# Substitutions in a minibinder against a Salmonella phage tail protein

The target was a phage tail protein from Salmonella enterica.

Target sequence: SPLTCTPALLNLLAYDRDISRFDGEPLELFRRRVAYAFVNARDAGSVEGFISIFERLGIGYVELLERQPGIDWDVIQVRVTDSQIATNTQLMIQIIRQYGRTCRRYQFEVITSEQ

Starting binder: GPEKLFKRELALVSEDGSSSTSVSFIVNEKGRARQARLVVESNNLDVALRLLEIGIETMDKAMAGEDVEALLAEFERRVLEVFNQ

Predicted structure:
Amino acid sequence: SPLTCTPALLNLLAYDRDISRFDGEPLELFRRRVAYAFVNARDAGSVEGFISIFERLGIGYVELLERQPGIDWDVIQVRVTDSQIATNTQLMIQIIRQYGRTCRRYQFEVITSEQ
Amino acid sequence: GPEKLFKRELALVSEDGSSSTSVSFIVNEKGRARQARLVVESNNLDVALRLLEIGIETMDKAMAGEDVEALLAEFERRVLEVFNQ
Repeated sequence: SPLTCTPALLNLLAYDRDISRFDGEPLELFRRRVAYAFVNARDAGSVEGFISIFERLGIGYVELLERQPGIDWDVIQVRVTDSQIATNTQLMIQIIRQYGRTCRRYQFEVITSEQ
Repeated sequence: GPEKLFKRELALVSEDGSSSTSVSFIVNEKGRARQARLVVESNNLDVALRLLEIGIETMDKAMAGEDVEALLAEFERRVLEVFNQ
């Protein structure tokens, strides 16, 4: 299992699954990406699947919306709050780069406030 | 008593209209950011993600106490570079 195996086997599995560790990525998150690579690729075909990917990998809640009233059919809206910004931005970006649908437009809204 | 707050905002759209971004800050009398909002839109995912990175870095620095006016100038410079790739 990529969740518990030796680093040597983990790196081999990551290579086979086309998963590269980004700068600063915690080992536990890297192991989860490798372990779930197949199901994540399968889920990437829909907004509902994308939400599952974000939850499965521990980003937490990222609001993804499509086909909203008054919004063009090909726009996916992504809304991010304070709780996701500081710890999960690079993971979110990497997931969207890896699984993003190239024929869609993305609208991002990010809000942060001092408490 | 209640803190006085002011809004500072910058919005940019690419020449062909395919990409846009805006960042706004709510700042106090001392110029310290209390809230930030970033919007990014593009028909090119790579452009959108690059703008998102730039915007989030800018927001983080402002919330950490860096000078909002300098940050807005640098944000504009970096965004225009992305638009002109």

All structures and outcomes here come from prediction, not measurement, and real binding may differ.

## L38V and L45I

Binder Leu38, on strand 3, paired its backbone with target Val110 and packed against it. Leu45, on helix 1, touched target Ile96, Gly100 and Tyr106. The mutant ranked worse than its parent, the starting design. Val38 kept only the backbone bond, while Ile45 traded Gly100 for Phe108. Valine was probably too short, though either substitution could have been responsible.

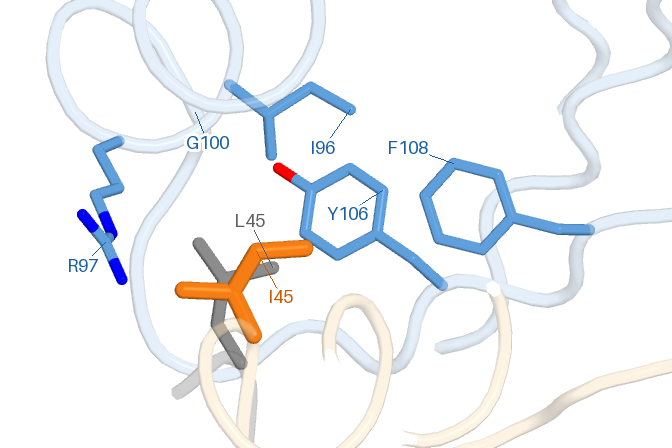
L45I near target Ile96, Tyr106 and Phe108, with the old side chain gray, the new one orange and target residues blue. These views use one predicted model apiece and draw its polar contacts as dashes; only those that persist from model to model count as bonds in the text.

## R32Q, L45F and D46K

Binder Arg32 had no lasting target contact, Leu45 lay against target Ile96, Gly100 and Tyr106, and Asp46 formed a salt bridge with target Arg97. Together the substitutions ranked worse. Phe45 lost Gly100, and Lys46 made no steady contact. Reversing the charge beside an arginine was a plausible cause.

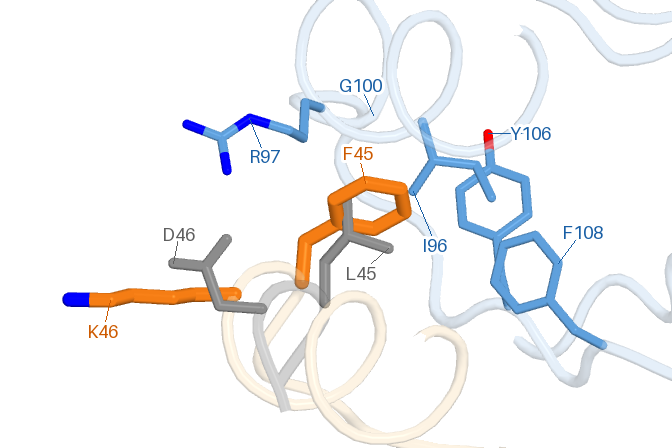
L45F and D46K with target Ile96, Arg97 and Tyr106.

## A11S and R50M

Neither Ala11 on the binder's first strand nor Arg50 on its first helix engaged the target. This pair ranked better and became the parent. The new residues also stayed clear, but binder Val39 gained packing on target Gln107 and Glu109, while binder Val40 lost its packing on Phe108. Any benefit was presumably indirect.

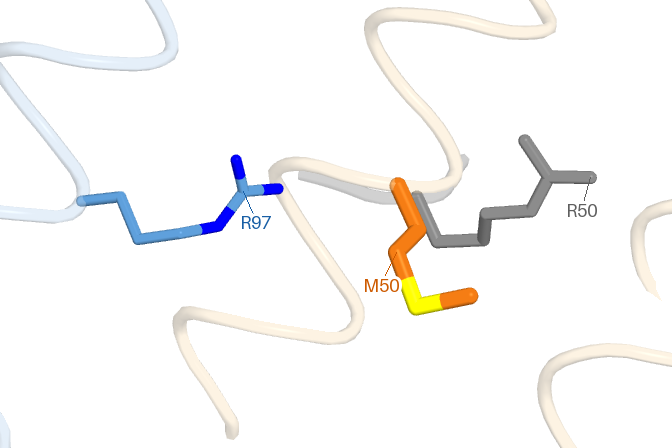
R50M and target Arg97.

## K30N and E81K

Binder Lys30, on strand 2, and Glu81, on helix 2, both lay outside the interface. The mutant ranked better, and both substitutions were carried forward. The contacts were unchanged and offered no explanation.

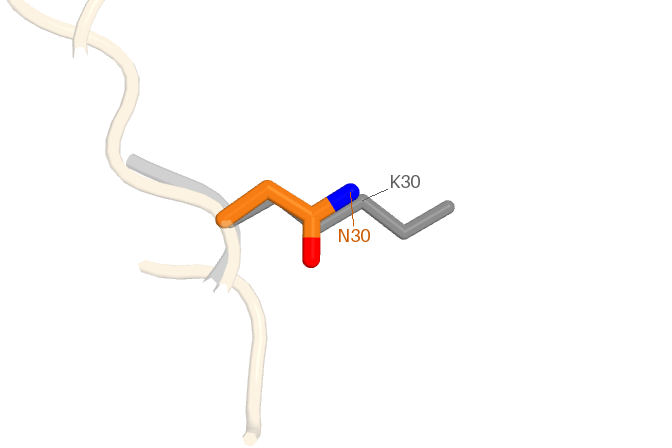
K30N, with no target residue near enough to show.

## S20R and V39R

Binder Ser20 made no steady contact, whereas Val39 rested on target Gln107 and Glu109. The result ranked worse than the parent. Arg20 remained unengaged, and Arg39 touched only Gln107, forming no salt bridge with Glu109. Valine's compact, strand-favoring shape may have suited the site better.

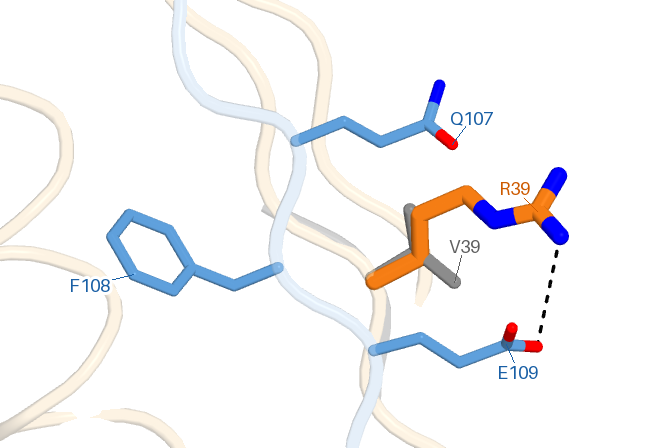
V39R beside target Gln107 and Glu109.

## S18K, S22R and V27I

Binder Ser18, in a loop, and Ser22 and Val27, on strand 2, had no persistent target contacts. The triple mutant ranked better and took over as parent. Arg22 came close to target Arg105, normally an unfavorable pairing, and the other two stayed clear. Binder Ser42 made a backbone bond with target Tyr106, and binder Leu45 shifted from Tyr106 toward Ile93. This reseating may have helped, but no single substitution could be credited.

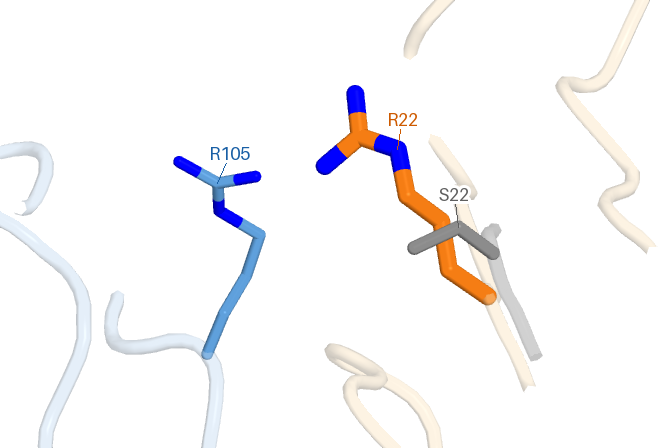
S22R and target Arg105.

## R22L and L38Y

Binder Arg22 sat near target Arg105, and Leu38 packed on target Val110. Replacing both gave a mutant that ranked worse, even though the like-charge pairing disappeared. Tyr38 kept its backbone bond but lost the packing, and binder Ser42 let go of target Tyr106. The rigid ring probably fitted poorly where leucine had sat.

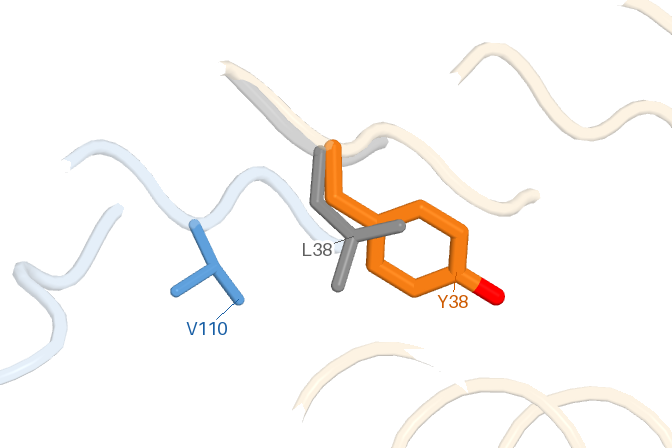
L38Y and target Val110.

## A48G and L49S

On binder helix 1, Ala48 touched target Phe108, and Leu49 covered target Thr89, Gln90 and Ile93. The mutant ranked worse. Gly48 made no steady contact, and Ser49 retained only Ile93. Both substitutions removed nonpolar surface and lowered helix propensity, and either effect could have mattered.

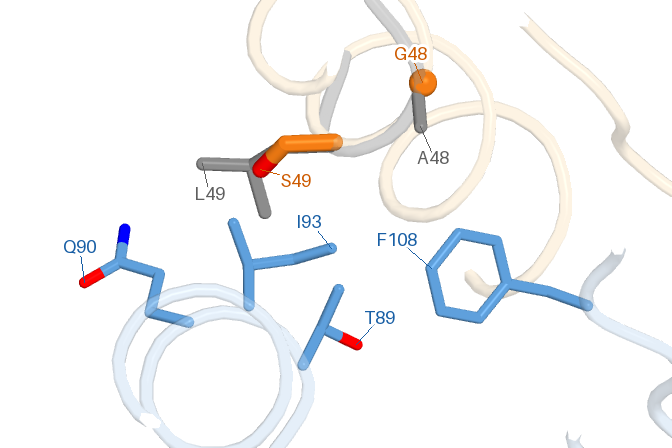
A48G and L49S with target Thr89, Gln90, Ile93 and Phe108.

## L38A and M59P

Binder Leu38 and Met59 both packed on target Val110, with the methionine also reaching Ile111 and Thr112. This combination ranked far worse. Ala38 kept only its backbone bond, and Pro59 merely grazed Thr112. Besides uncovering Val110, the pair put a proline into helix 1, where it probably disturbed the backbone hydrogen bonding.

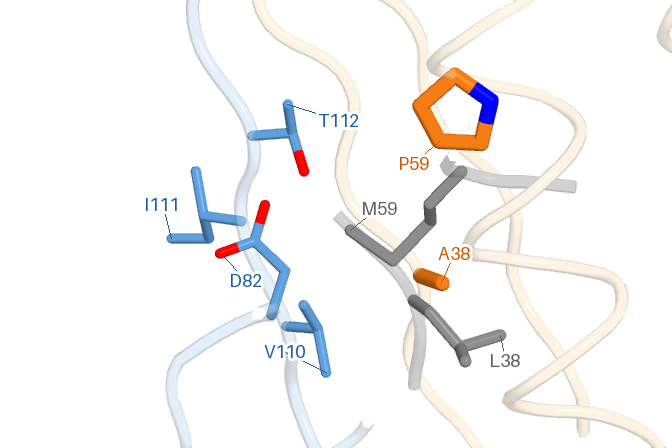
L38A and M59P near target Val110, Ile111 and Thr112.

## L38R, S42D and E53H

Binder Leu38 lay on target Val110, Ser42 paired with the backbone of target Tyr106, and Glu53 just brushed target Gln90. The three together ranked worse. Arg38 kept its Val110 contacts and added a salt bridge to target Asp82, while His53 packed on target Ile85 and Thr89 and hydrogen-bonded to the latter. Asp42, however, lost Tyr106. Fraying at that end of the strand may have outweighed the gains.

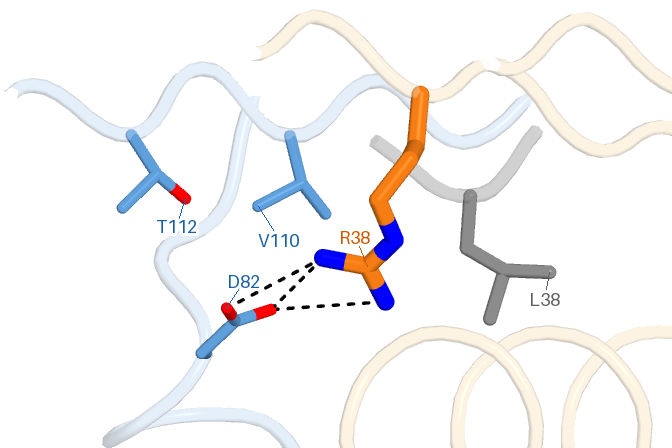
L38R with target Asp82 and Val110.

## R22K, V39I and L45S

Binder Arg22 neighbored target Arg105, Val39 touched target Gln107 and Glu109, and Leu45 nestled among target Ile93, Ile96, Arg97 and Phe108. The mutant ranked far worse than the parent. Lys22 and Ile39 reproduced the old contacts, but Ser45 only skimmed Ile96 and Tyr106. Leaving this largely hydrophobic patch unfilled was the likeliest cause.

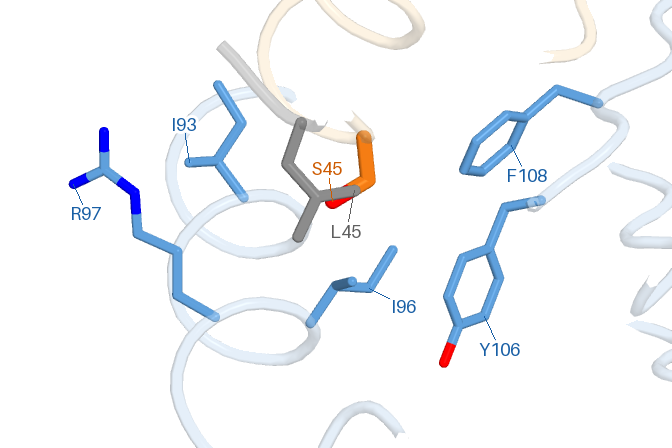
L45S with target Ile93, Ile96, Tyr106 and Phe108.

## R37W and L52V

Binder Arg37, on strand 3, packed on target Glu109 and Ile111 and formed a salt bridge with the glutamate. Leu52, on helix 1, touched target Thr89 and Phe108. Their replacement ranked far worse. Trp37 kept the packing but offered only a hydrogen bond to Glu109, and Val52 no longer reached Thr89. The lost charge and the shorter side chain may both have contributed.

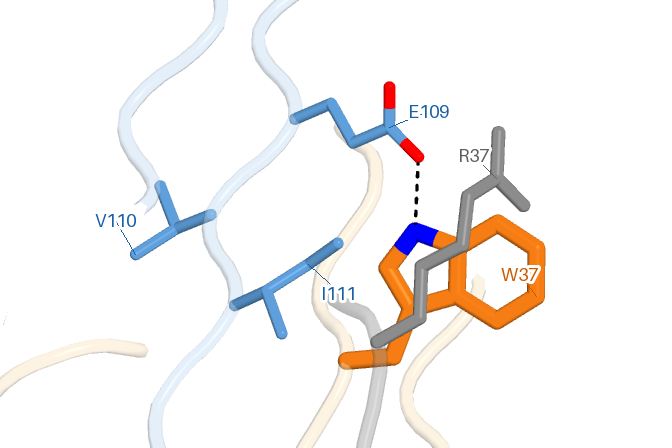
R37W beside target Glu109 and Ile111.

## R37A, L38E and A48Q

In the parent, binder Arg37 engaged target Glu109 and Ile111, Leu38 covered target Val110, and Ala48 met target Phe108. This mutant ranked worse. Ala37 touched only Ile111, and Glu38 kept just its backbone bond. Gln48 added packing on target Ile93 and a hydrogen bond to the target's Tyr106 backbone, apparently too little to offset the losses along the strand.

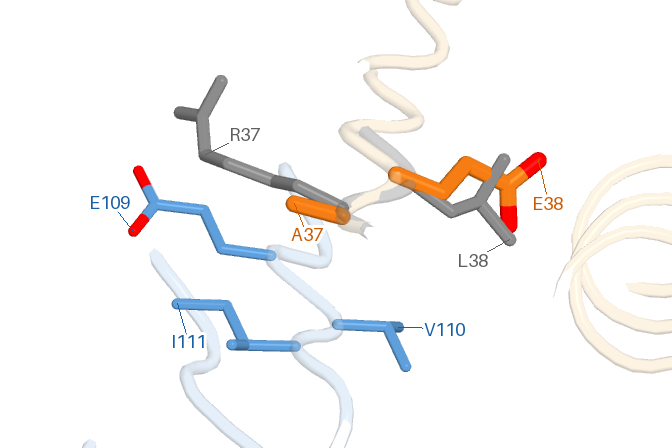
R37A and L38E with target Glu109, Val110 and Ile111.

## R37E and E53M

Binder Arg37 held the salt bridge to target Glu109, while Glu53 scarcely reached target Gln90. The pair ranked far worse. Met53 found packing on target Ile85, Ala86 and Thr89, but Glu37 placed a negative charge beside Glu109, and binder Leu38 slipped off target Val110. Turning attraction into repulsion probably dominated.

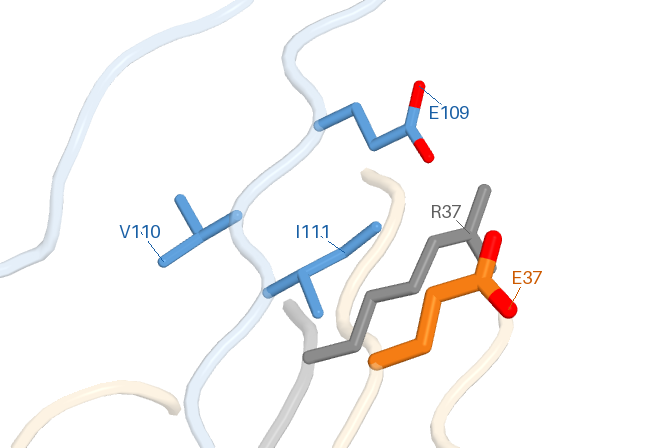
R37E near target Glu109 and Ile111.

## V40A and L52Y

Binder Val40 paired its backbone with target Phe108, and Leu52 packed on that residue and target Thr89. The outcome was a mutant that ranked far worse. Ala40 kept the backbone bond, and Tyr52 added contacts with target Val80, Met92, Ile93 and Val110. Binder Arg37 and Leu45 each lost some packing, so the ring may have displaced the binder, although alanine could also have weakened the strand.

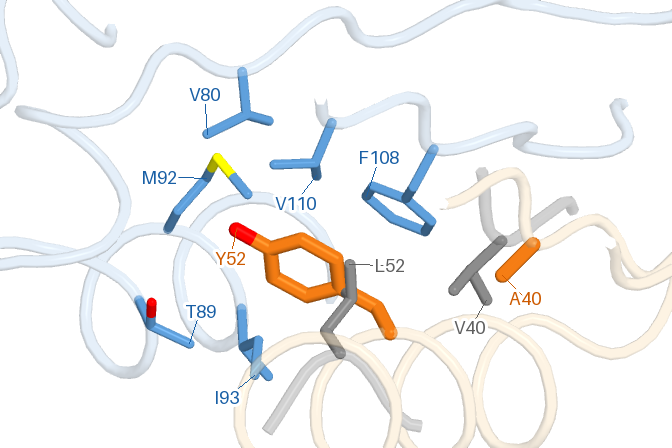
V40A and L52Y with target Thr89, Met92, Ile93 and Phe108.

## S42W and L52W

Binder Ser42 bonded to the backbone of target Tyr106, and Leu52 sat against target Thr89 and Phe108. The double tryptophan mutant ranked far worse. Trp42 exchanged its backbone bond for packing on target Ile93 and Phe108, and Trp52 additionally reached target Ile85 and Val110. Binder Leu38 lost its packing on Val110 and binder Leu45 its contact with Ile96, suggesting that the rings crowded out existing interactions.

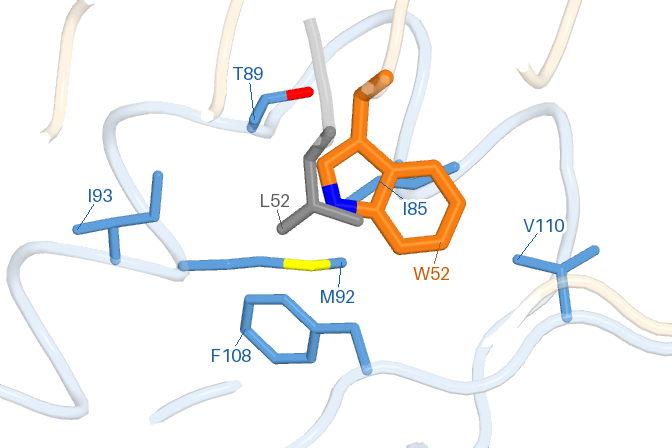
L52W among target Ile85, Thr89, Phe108 and Val110.

## The final design

The best design carried A11S, S18K, S22R, V27I, K30N, R50M and E81K. It ranked far better than the start, with a confidently predicted interface, although none of these substitutions made a steady favorable contact with the target.

Final binder: GPEKLFKRELSLVSEDGKSSTRVSFIINENGRARQARLVVESNNLDVALMLLEIGIETMDKAMAGEDVEALLAEFERRVLKVFNQ

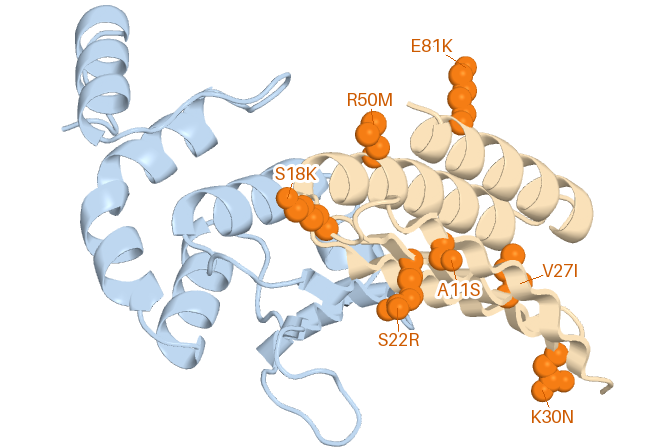
The final complex, with the target pale blue, the binder pale orange and side chains differing from the start as orange spheres.

## What the target wants from a binder

The predictions favored a binder strand paired with the target's own, with backbone bonds from binder Ala36, Leu38, Val40 and Ser42 to target Thr112, Val110, Phe108 and Tyr106. Along it, they favored a positive side chain at 37 for target Glu109, leucine at 38 against Val110, and a compact hydrophobic residue at 39. Binder Glu41 and Asp46 supplied negative partners for target Arg105 and Arg97.

On helix 1, the favored side chains were nonpolar and moderate in size: Leu45, Ala48, Leu49, Leu52, Ile56 and Met59, together covering target Ile85, Thr89, Ile93, Ile96, Phe108 and Val110.

The predictions disfavored mutants with serine at 45 or 49, glycine or proline in the helix, reversed charges at 37 or 46, or smaller or aromatic residues at 38 and 52. Substitutions always came in groups, so these individual preferences are inferences. Extra contacts alone did not ensure a better rank, and every improvement left the existing interface residues in place while changing positions outside them.